# Nanobody mutations against integration host factor subunit alpha

The target is the alpha subunit of integration host factor, a bacterial protein that binds and sharply bends DNA. The site is a largely hydrophobic surface formed by its N-terminal helices and neighboring strands and loops, with charged residues along the rim. All structures and binding outcomes described here come from computation, and none has been measured.

Target sequence: MALTKAEMSEYLFDKLGLSKRDAKELVELFFEEIRRALENGEQVKLSGFGNFDLRDKNQRPGRNPKTGEDIPITARRVVTFRPGQKLKSRVENASPKDE

Starting nanobody sequence: EVQLLESGGGLVQAGDSLRLSCAASGRIFSISIMGWFRQAPGKEREFVAAIMGLSGLTYYADSVKGRFTISRDNAKNTVYLQMNSLKPEDTAIYYCAAIIFHFDPDGEVRPISVYWGQGTQVTVSS

Folding the sequences together gives this model.
């Protein structure tokens, strides 16, 4: 079961006696830490879940579908998730979440 | 398993400085949170400061911001709390903590592991 940011915050509030504000901020910093590690080309393993990887997407031509205006699709870094073997078997029985 | 050992506490006068140390042994994941908490007599334990295990980003409780600085030395597996401009209300037992997030794909368990040191007393007299 994946924990949401809200569930992590609630756990820190309940178990550690943090204020709700402090708990939320620590969870945000934890995810920022994961993001920075991935941006530096490191893999981040979460026990039992798999790996987060970063992939760079290059800028390419694009178009606003509502206006027809040419708007380049900007280069960006996206996170991809490769489930581990244990998580793969569970996903077959549940809807995966994108993004 | 993680073991934490605090040191550096003592009796000081208001306005003085102290540096606490927390030596960690055992396996600590690079993406853990290390932090300091304190508990004054008759009060609940409160958060003081935290530092992220990989990035070194820091976060402070409002009551200590600008006076306390958390830092780490990865080579020594040690976290420090530099406490400046100490006040009598800073008197407490200071605890080092390691907070490790786990994800269990089998489970209904949300396994956040929290490891505590034994604590070190800081007493600030006026």
């Amino acid at each position: 079961m994946a924990l949401t940011k809200a569930e992590m915050s609630e756990y820190l509030f309940d178990k550690l006696g943090l204020s709700k504000r402090d708990a939320k901020e620590l969870v945000e910093l934890f995810f920022e830490e994961i993001r920075r590690a991935l941006e530096n080309g490191e893999q981040v393993k979460l026990s039992g879940f798999g790996n987060f990887d970063l992939r760079d997407k290059n800028q390419r031509p694009g178009r606003n579908p509502k206006t027809g205006e040419d708007i380049p699709i900007t280069a960006r870094r996206v996170v991809t998730f490769r489930p581990g073997q244990k998580l793969k078997s569970r996903v077959e029985n549940a809807s995966p979440k994108d993004e | 398993e993680v073991q934490l050992l605090e040191s550096g506490g003592g009796l000081v006068q208001a306005g003085d400085s102290l540096r606490l140390s927390c030596a960690a042994s055992g396996r600590i994941f690079s993406i853990s949170i290390m932090g300091w908490f304190r508990q004054a007599p008759g009060k609940e334990r409160e958060f003081v400061a935290a530092i992220m295990g990989l990035s070194g980003l820091t976060y402070y409780a409002d009551s200590v911001k600008g006076r306390f600085t958390i830092s780490r030395d990865n080579a020594k597996n040690t976290v420090y709390l530099q406490m400046n401009s100490l006040k009598p209300e800073d008197t407490a037992i200071y605890y080092c903590a390691a907070i490790i997030f786990h994800f269990d794909p089998d489970g209904e368990v949300r396994p956040i592991s929290v490891y505590w040191g034994q604590g070190t007393q800081v007493t600030v007299s006026s």

Residues are numbered sequentially along each chain, not by an antibody scheme. In the starting model, the binder's CDR2 loop lies against target Leu29 and Glu33, its CDR3 loop reaches target Met8 and Phe49, and its framework covers target Leu16 and Leu18. Each trial mutates the current lead, initially the starting nanobody, and is compared with it.

## 1. I31L, Y59W and F101L

The variant combining I31L, Y59W and F101L is predicted to be a weaker binder. In the current lead, binder Ile31 (CDR1) and Phe101 (CDR3) both rest on target Phe30, while binder Tyr59 (CDR2) hydrogen-bonds to target Asp22 and lies against Glu25, Leu26 and Leu29. Tryptophan lacks the tyrosine hydroxyl, and the leucines reshape hydrophobic contacts. However, the variant cannot be placed reliably on the target, and no single mutation can be blamed. The lead stands.

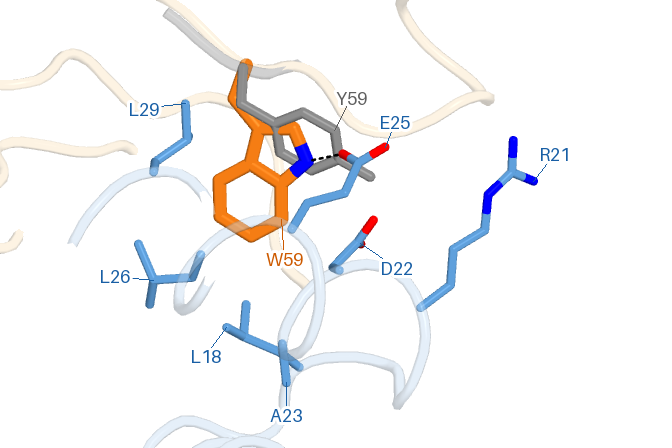
Y59W near target Asp22, Glu25, Leu26 and Leu29, with the old side chain in gray, the new one in orange and target residues in blue. In every panel, a dashed line is a polar contact in that particular model; a bond that most other predictions lack is treated as absent in the text.

## 2. L54I

Modeling L54I in CDR2 leaves binding about the same. Isoleucine keeps the backbone hydrogen bond and packing with target Glu33, and exchanges target Ala37 for Val44. The two similar aliphatic side chains appear interchangeable here, and the lead retains leucine.

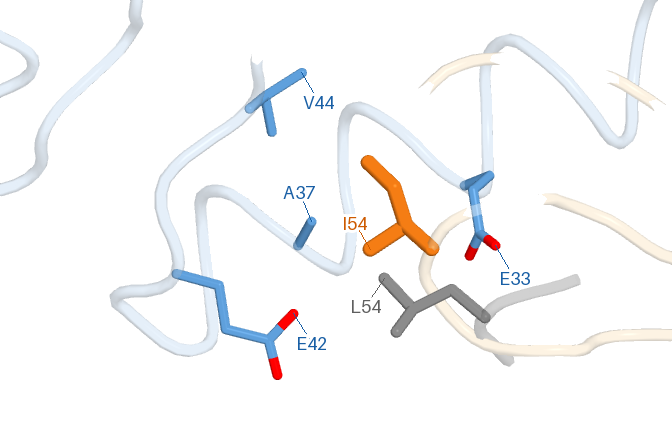
L54I with target Glu33, Ala37 and Val44.

## 3. G107M

Predicted affinity for the G107M variant stays about level. The CDR3 glycine only grazes target Met1 and Arg90, and methionine finds no lasting partner. Added hydrophobic bulk presumably offers little unless it is buried. The mutation is not kept.

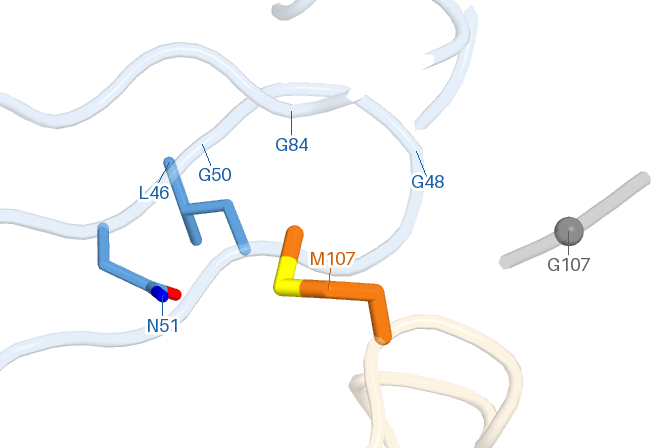
G107M near target Leu46, Gly48 and Asn51, with the old binder laid onto the new pose.

## 4. E108S

E108S is predicted to strengthen binding greatly. Neither side chain at this CDR3 position contacts the target steadily. Nearby, however, binder His102 gains a hydrogen bond and packing with target Ser47, and binder Phe103 forms a backbone-to-backbone hydrogen bond with the same residue. Replacing the charged glutamate with a small, neutral serine may let the loop settle against this target strand. The variant becomes the current lead.

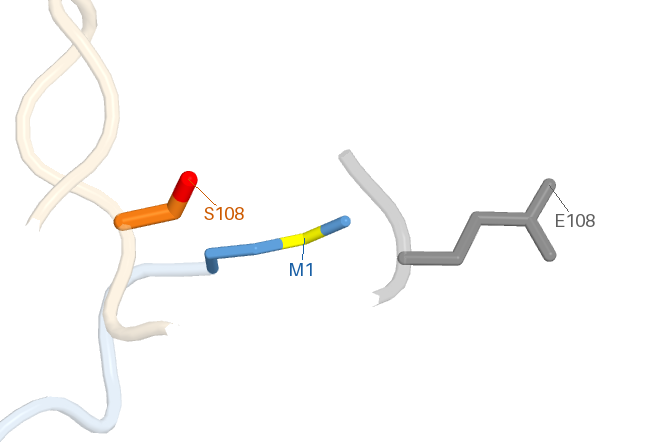
E108S near target Met1, with the old binder laid onto the new pose.

## 5. F103L

Computed affinity falls sharply after F103L. In the lead, this CDR3 phenylalanine sits among target Met8, Phe30, Leu46 and Phe49, and its backbone bonds to target Ser47. Leucine holds none of these contacts, the binder shifts, and binder Val109 loses target Thr4 and Tyr11. The broad aromatic ring probably anchors the loop in a way that a smaller side chain cannot. Phenylalanine stays.

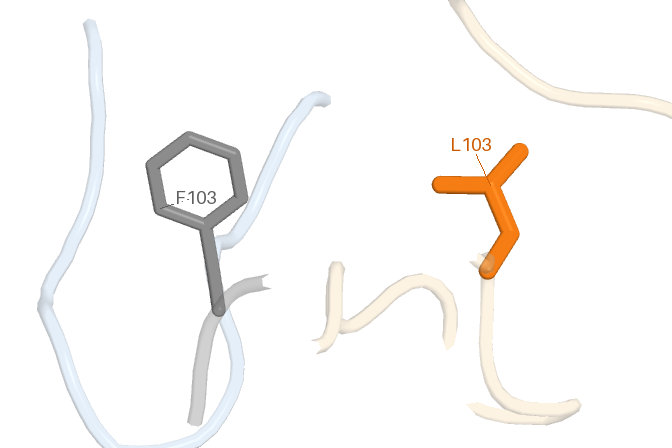
F103L, with the old binder laid onto the new pose and no target residue close enough to draw.

## 6. L57I

The predicted effect of L57I is strongly negative. The CDR2 leucine lies along target Leu29, Glu32 and Arg36, whereas isoleucine only brushes Leu29 and Arg36. Farther away, binder Val109 loses target Thr4 and Met8. Branching closer to the backbone may fit this helix face poorly, although the same substitution is tolerated at binder position 54. The variant is discarded.

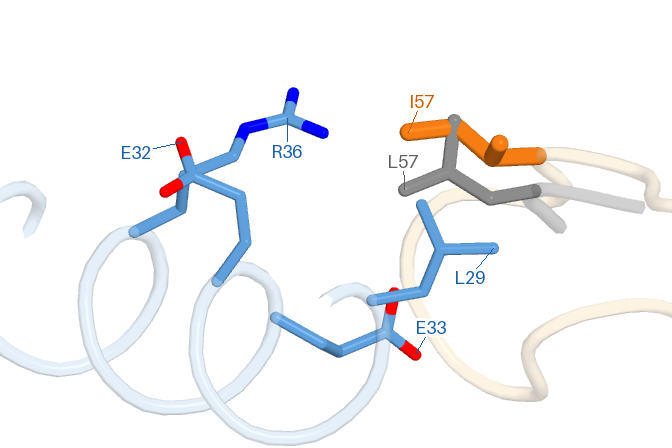
L57I beside target Leu29, Glu32, Glu33 and Arg36.

## 7. V109H

The V109H variant is expected to be a much poorer binder. The CDR3 valine nestles against target Thr4, Met8 and Tyr11, while histidine makes only slight contact with target Met1. Binder Phe103 also loses target Met8. A larger, polar ring seems ill suited to this mostly nonpolar patch, and the lead is unchanged.

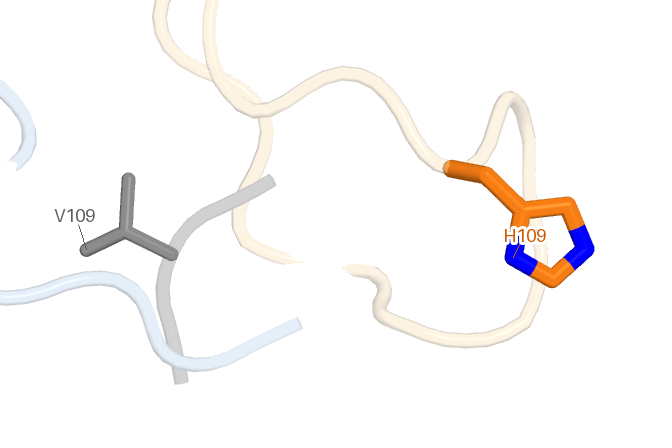
V109H, with the old binder laid onto the new pose and no target residue close enough to draw.

## 8. I28T

In the model, I28T enhances binding. Neither residue at this CDR1 position has a stable target contact, and the one change noted elsewhere is that binder Ile31 leaves target Glu33. Threonine is more polar and may suit an exposed position, but the contacts do not explain the gain. The current lead now carries E108S and I28T.

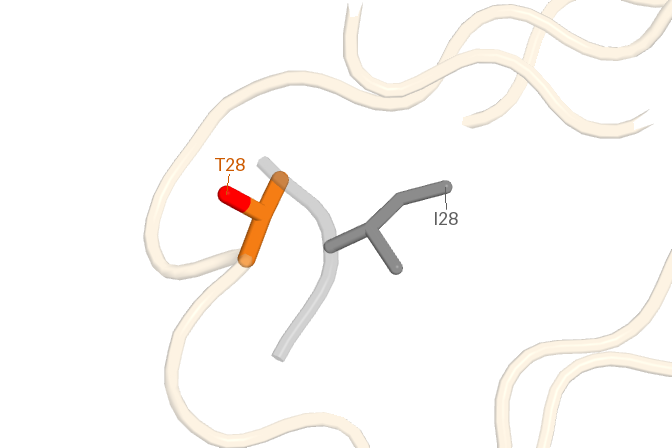
I28T, with no target residue close enough to draw.

## 9. F103L

Predicted affinity drops steeply when F103L is made in this lead. Phenylalanine here contacts target Met8 and Phe30; leucine instead meets target Leu46 and Phe52 as the binder moves. Binder Val109 gains a backbone bond to target Leu3, but binder Phe101 loses target Leu12 and binder His102 loses its bond to target Ser47. The new contacts apparently cannot replace the aromatic anchor, and the mutation is dropped.

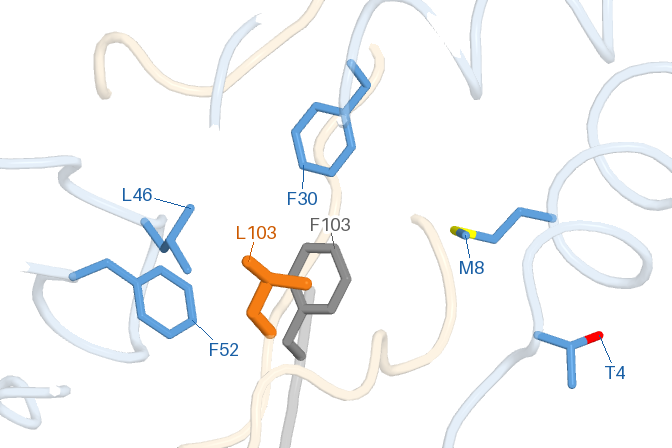
F103L among target Met8, Phe30, Leu46 and Phe52.

## 10. D106N

D106N is computed to weaken binding. The CDR3 aspartate has no persistent partner in this lead, and the neutral asparagine just reaches target Met1. Binder Ile112 loses its packing on target Leu12 and Lys15, which suggests an indirect effect through the loop. The lead remains as it is.

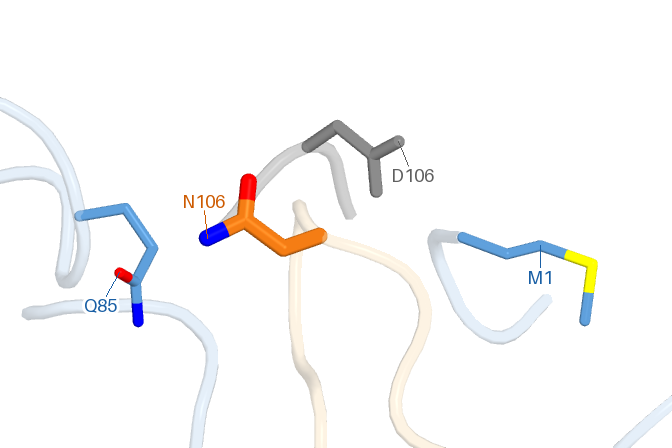
D106N near target Met1 and Gln85, with the old binder laid onto the new pose.

## 11. S30R

Modeled affinity after S30R is essentially unchanged. The CDR1 serine has no steady contact, and arginine skims target Ser47 without forming a salt bridge. Binder His102 loses its hydrogen bond to target Ser47, so that bond alone does not seem decisive. Serine is retained.

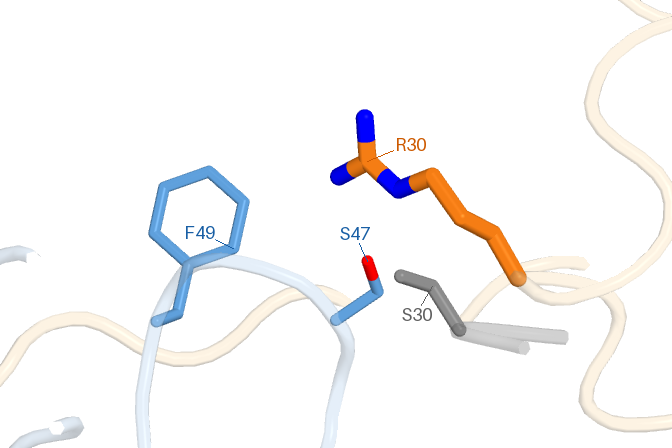
S30R near target Ser47 and Phe49.

## 12. S30H

The predicted effect of S30H is neutral. Unlike serine, histidine leans on target Lys45, and binder Ile112 gains a backbone hydrogen bond to target Lys15. Together with the arginine result, this suggests a peripheral position that accepts larger side chains without profiting from them. The lead does not change.

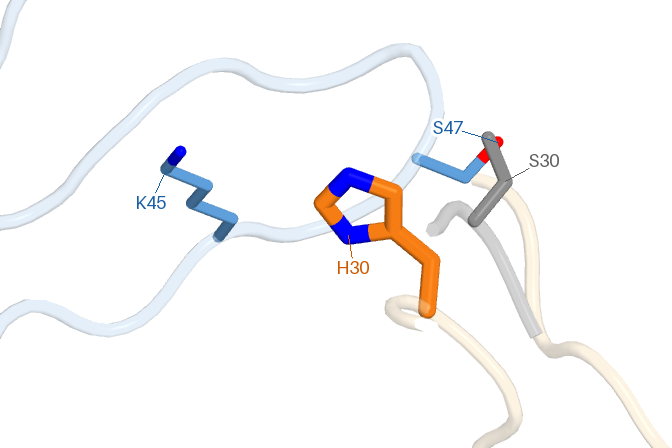
S30H beside target Lys45 and Ser47.

## 13. S32A, F103I and G107S

The variant with S32A, F103I and G107S is predicted to be a far weaker binder. In the lead, binder Ser32 (CDR1) and Phe103 both touch target Phe30, and binder Gly107 lies at the edge of target Thr4. The variant has no trustworthy bound position. Loss of the aromatic ring is a plausible cause given the F103L results, but the three effects cannot be separated. None is carried forward.

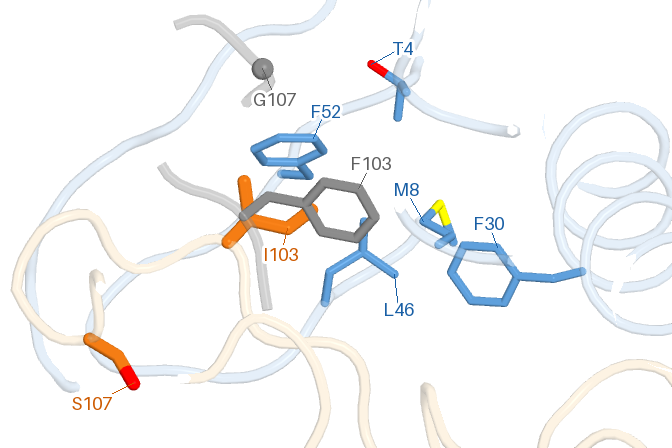
F103I and G107S near target Thr4, Met8, Phe30 and Leu46, with the variant laid onto the earlier design's pose.

## 14. R27Y, S30G and R110K

Modeled together, R27Y, S30G and R110K impair binding severely. In CDR1, binder position 27 stays out of steady contact and the new glycine grazes target Glu33. In CDR3, arginine's light touch on target Tyr11 gives way to lysine's on target Leu3. The clearer losses are elsewhere, as binder Phe101, Phe103 and Val109 leave target Leu12, Met8 and Tyr11, respectively. Which mutation is responsible is unresolved, and the set is rejected.

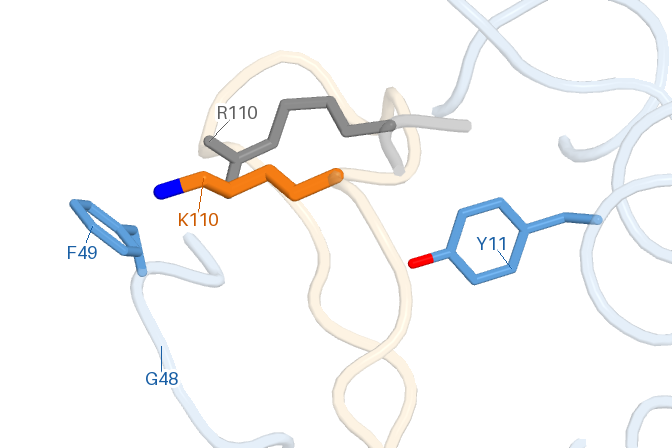
R110K near target Tyr11, Gly48 and Phe49.

## 15. F29S, D106N and P111G

Predicted affinity rises with F29S, D106N and P111G combined. Binder position 29 (CDR1) has no steady contact before or after, and the new asparagine brushes target Lys88. The CDR3 proline rests on target Tyr11, whereas glycine only skims target Leu3. The binder shifts: its framework Arg45 bonds to the backbone of target Lys15, its Phe47 meets target Asp22, and its Phe103 reaches target Phe31.

Glycine may free the loop to reseat, but no mutation can be credited individually. D106N is unfavorable alone, and the three contacts lost in trial 14 are lost here too, so context appears to matter. All three mutations enter the current lead.

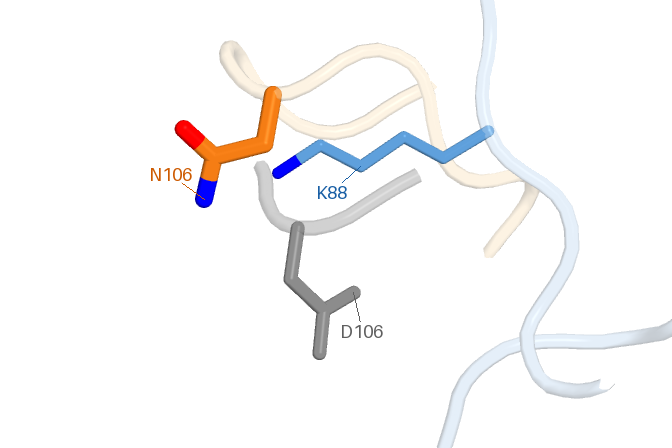
D106N near target Lys88, with the old binder laid onto the new pose.

## 16. L54Y

L54Y is expected to weaken binding. Tyrosine keeps target Val44, adds Ala37 and hydrogen-bonds to Glu42, but gives up the backbone bond and packing with target Glu33. Binder His102 also loses its bond to target Ser47. Since isoleucine preserves the Glu33 contacts and is tolerated, the bulky ring probably pulls CDR2 from that partner. Leucine stays.

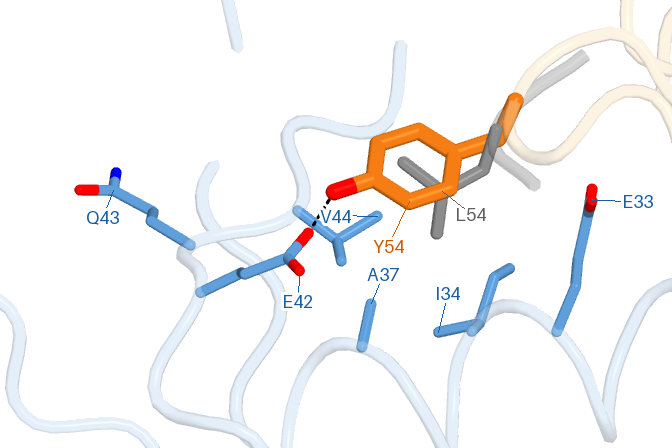
L54Y among target Glu33, Ala37, Glu42 and Val44.

## 17. N106Q

Computed affinity after N106Q remains about the same. Lengthening the amide side chain trades a marginal contact with target Lys88 for one with target Phe81. Neither appears to contribute much, and the lead keeps asparagine.

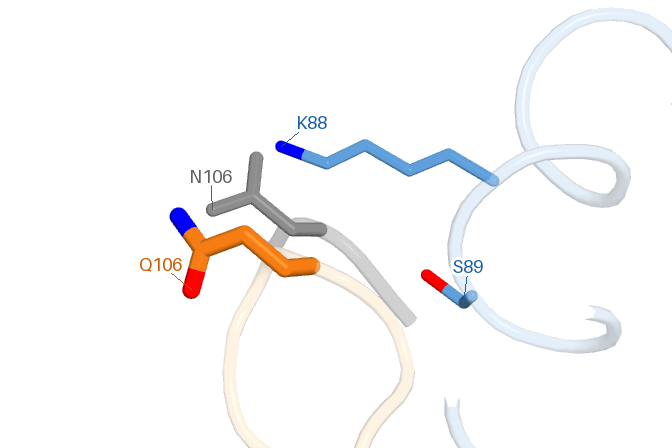
N106Q near target Lys88 and Ser89.

## 18. H102D

The modeled effect of H102D is negative. Aspartate preserves the hydrogen bond to target Ser47 but not the packing against target Phe49. Binder Phe103 now touches that target ring but loses its backbone bond to it, and binder Arg45 loses its bond to target Lys15. Histidine's ring therefore seems to offer something that a small carboxylate does not. The mutation is set aside.

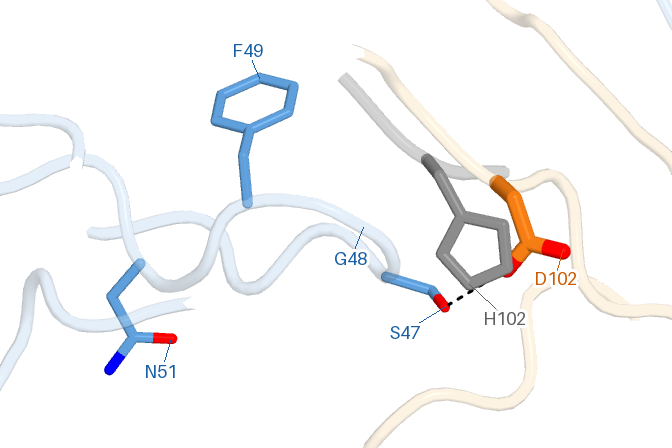
H102D beside target Ser47, Gly48 and Phe49.

## 19. F103P

The F103P variant is predicted to be a poorer binder. In the lead, phenylalanine fits against target Phe30, Phe31 and Leu46, and its backbone bonds to target Ser47 and Phe49. Proline touches only target Leu46 and Phe49, and the binder shifts. Proline lacks both an aromatic ring and a backbone NH, which probably explains the lost packing and contributes to the lost bonds. The lead stands.

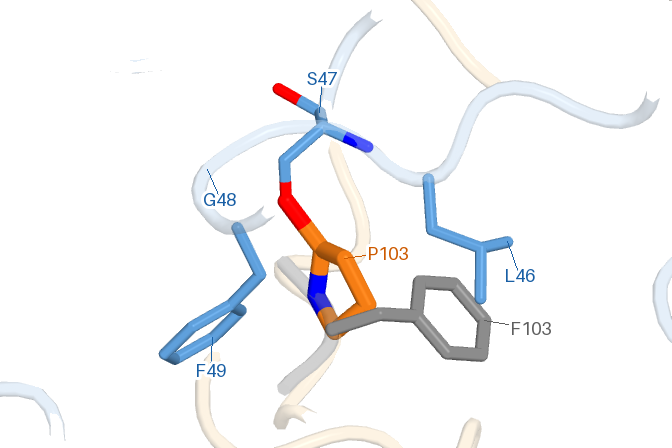
F103P near target Leu46, Ser47 and Phe49, with the old binder laid onto the new pose.

## The final design

The best design overall is the lead from trial 15, carrying I28T, F29S, D106N, E108S and P111G. It is predicted to bind far better than the starting nanobody, and its interface is modeled with confidence.

Final sequence: EVQLLESGGGLVQAGDSLRLSCAASGRTSSISIMGWFRQAPGKEREFVAAIMGLSGLTYYADSVKGRFTISRDNAKNTVYLQMNSLKPEDTAIYYCAAIIFHFDPNGSVRGISVYWGQGTQVTVSS

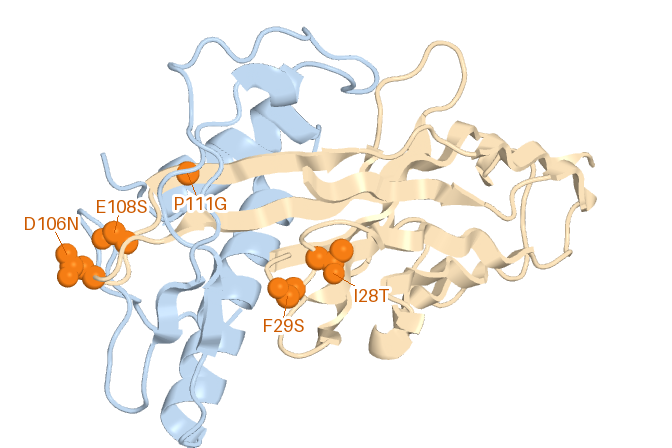
The final complex, with the target in pale blue, the binder in pale orange and side chains that differ from the start as orange spheres.

## What the predictions favor

The predictions favor an aromatic anchor at binder position 103, set against target Phe30, Phe31 and Leu46, with its backbone bonded to target Ser47 and Phe49. They prefer histidine to aspartate at binder position 102, and compact, nonpolar valine to histidine at 109, beside target Leu3 and Met8. In CDR2, they favor leucine or isoleucine at 54, preserving the bond to target Glu33, and leucine over isoleucine at 57, although the latter's contacts are not evident in the final model.

Binder Tyr59 at target Asp22 and binder Phe101 at target Met8 and Phe30 also carry the modeled interface, but neither is tested alone. The same holds for the framework, where binder Phe37 and Trp116 cover target Leu16 and binder Asp62 pairs with target Arg21.

The predictions discourage removing the ring at binder position 103 or placing tyrosine at 54, and give no reward for extra bulk at 30 or 107. The single mutations that improve predicted binding, E108S and I28T, both put small polar residues at positions without steady target contact. For this target, the models thus favor keeping the anchors and adjusting the loops around them.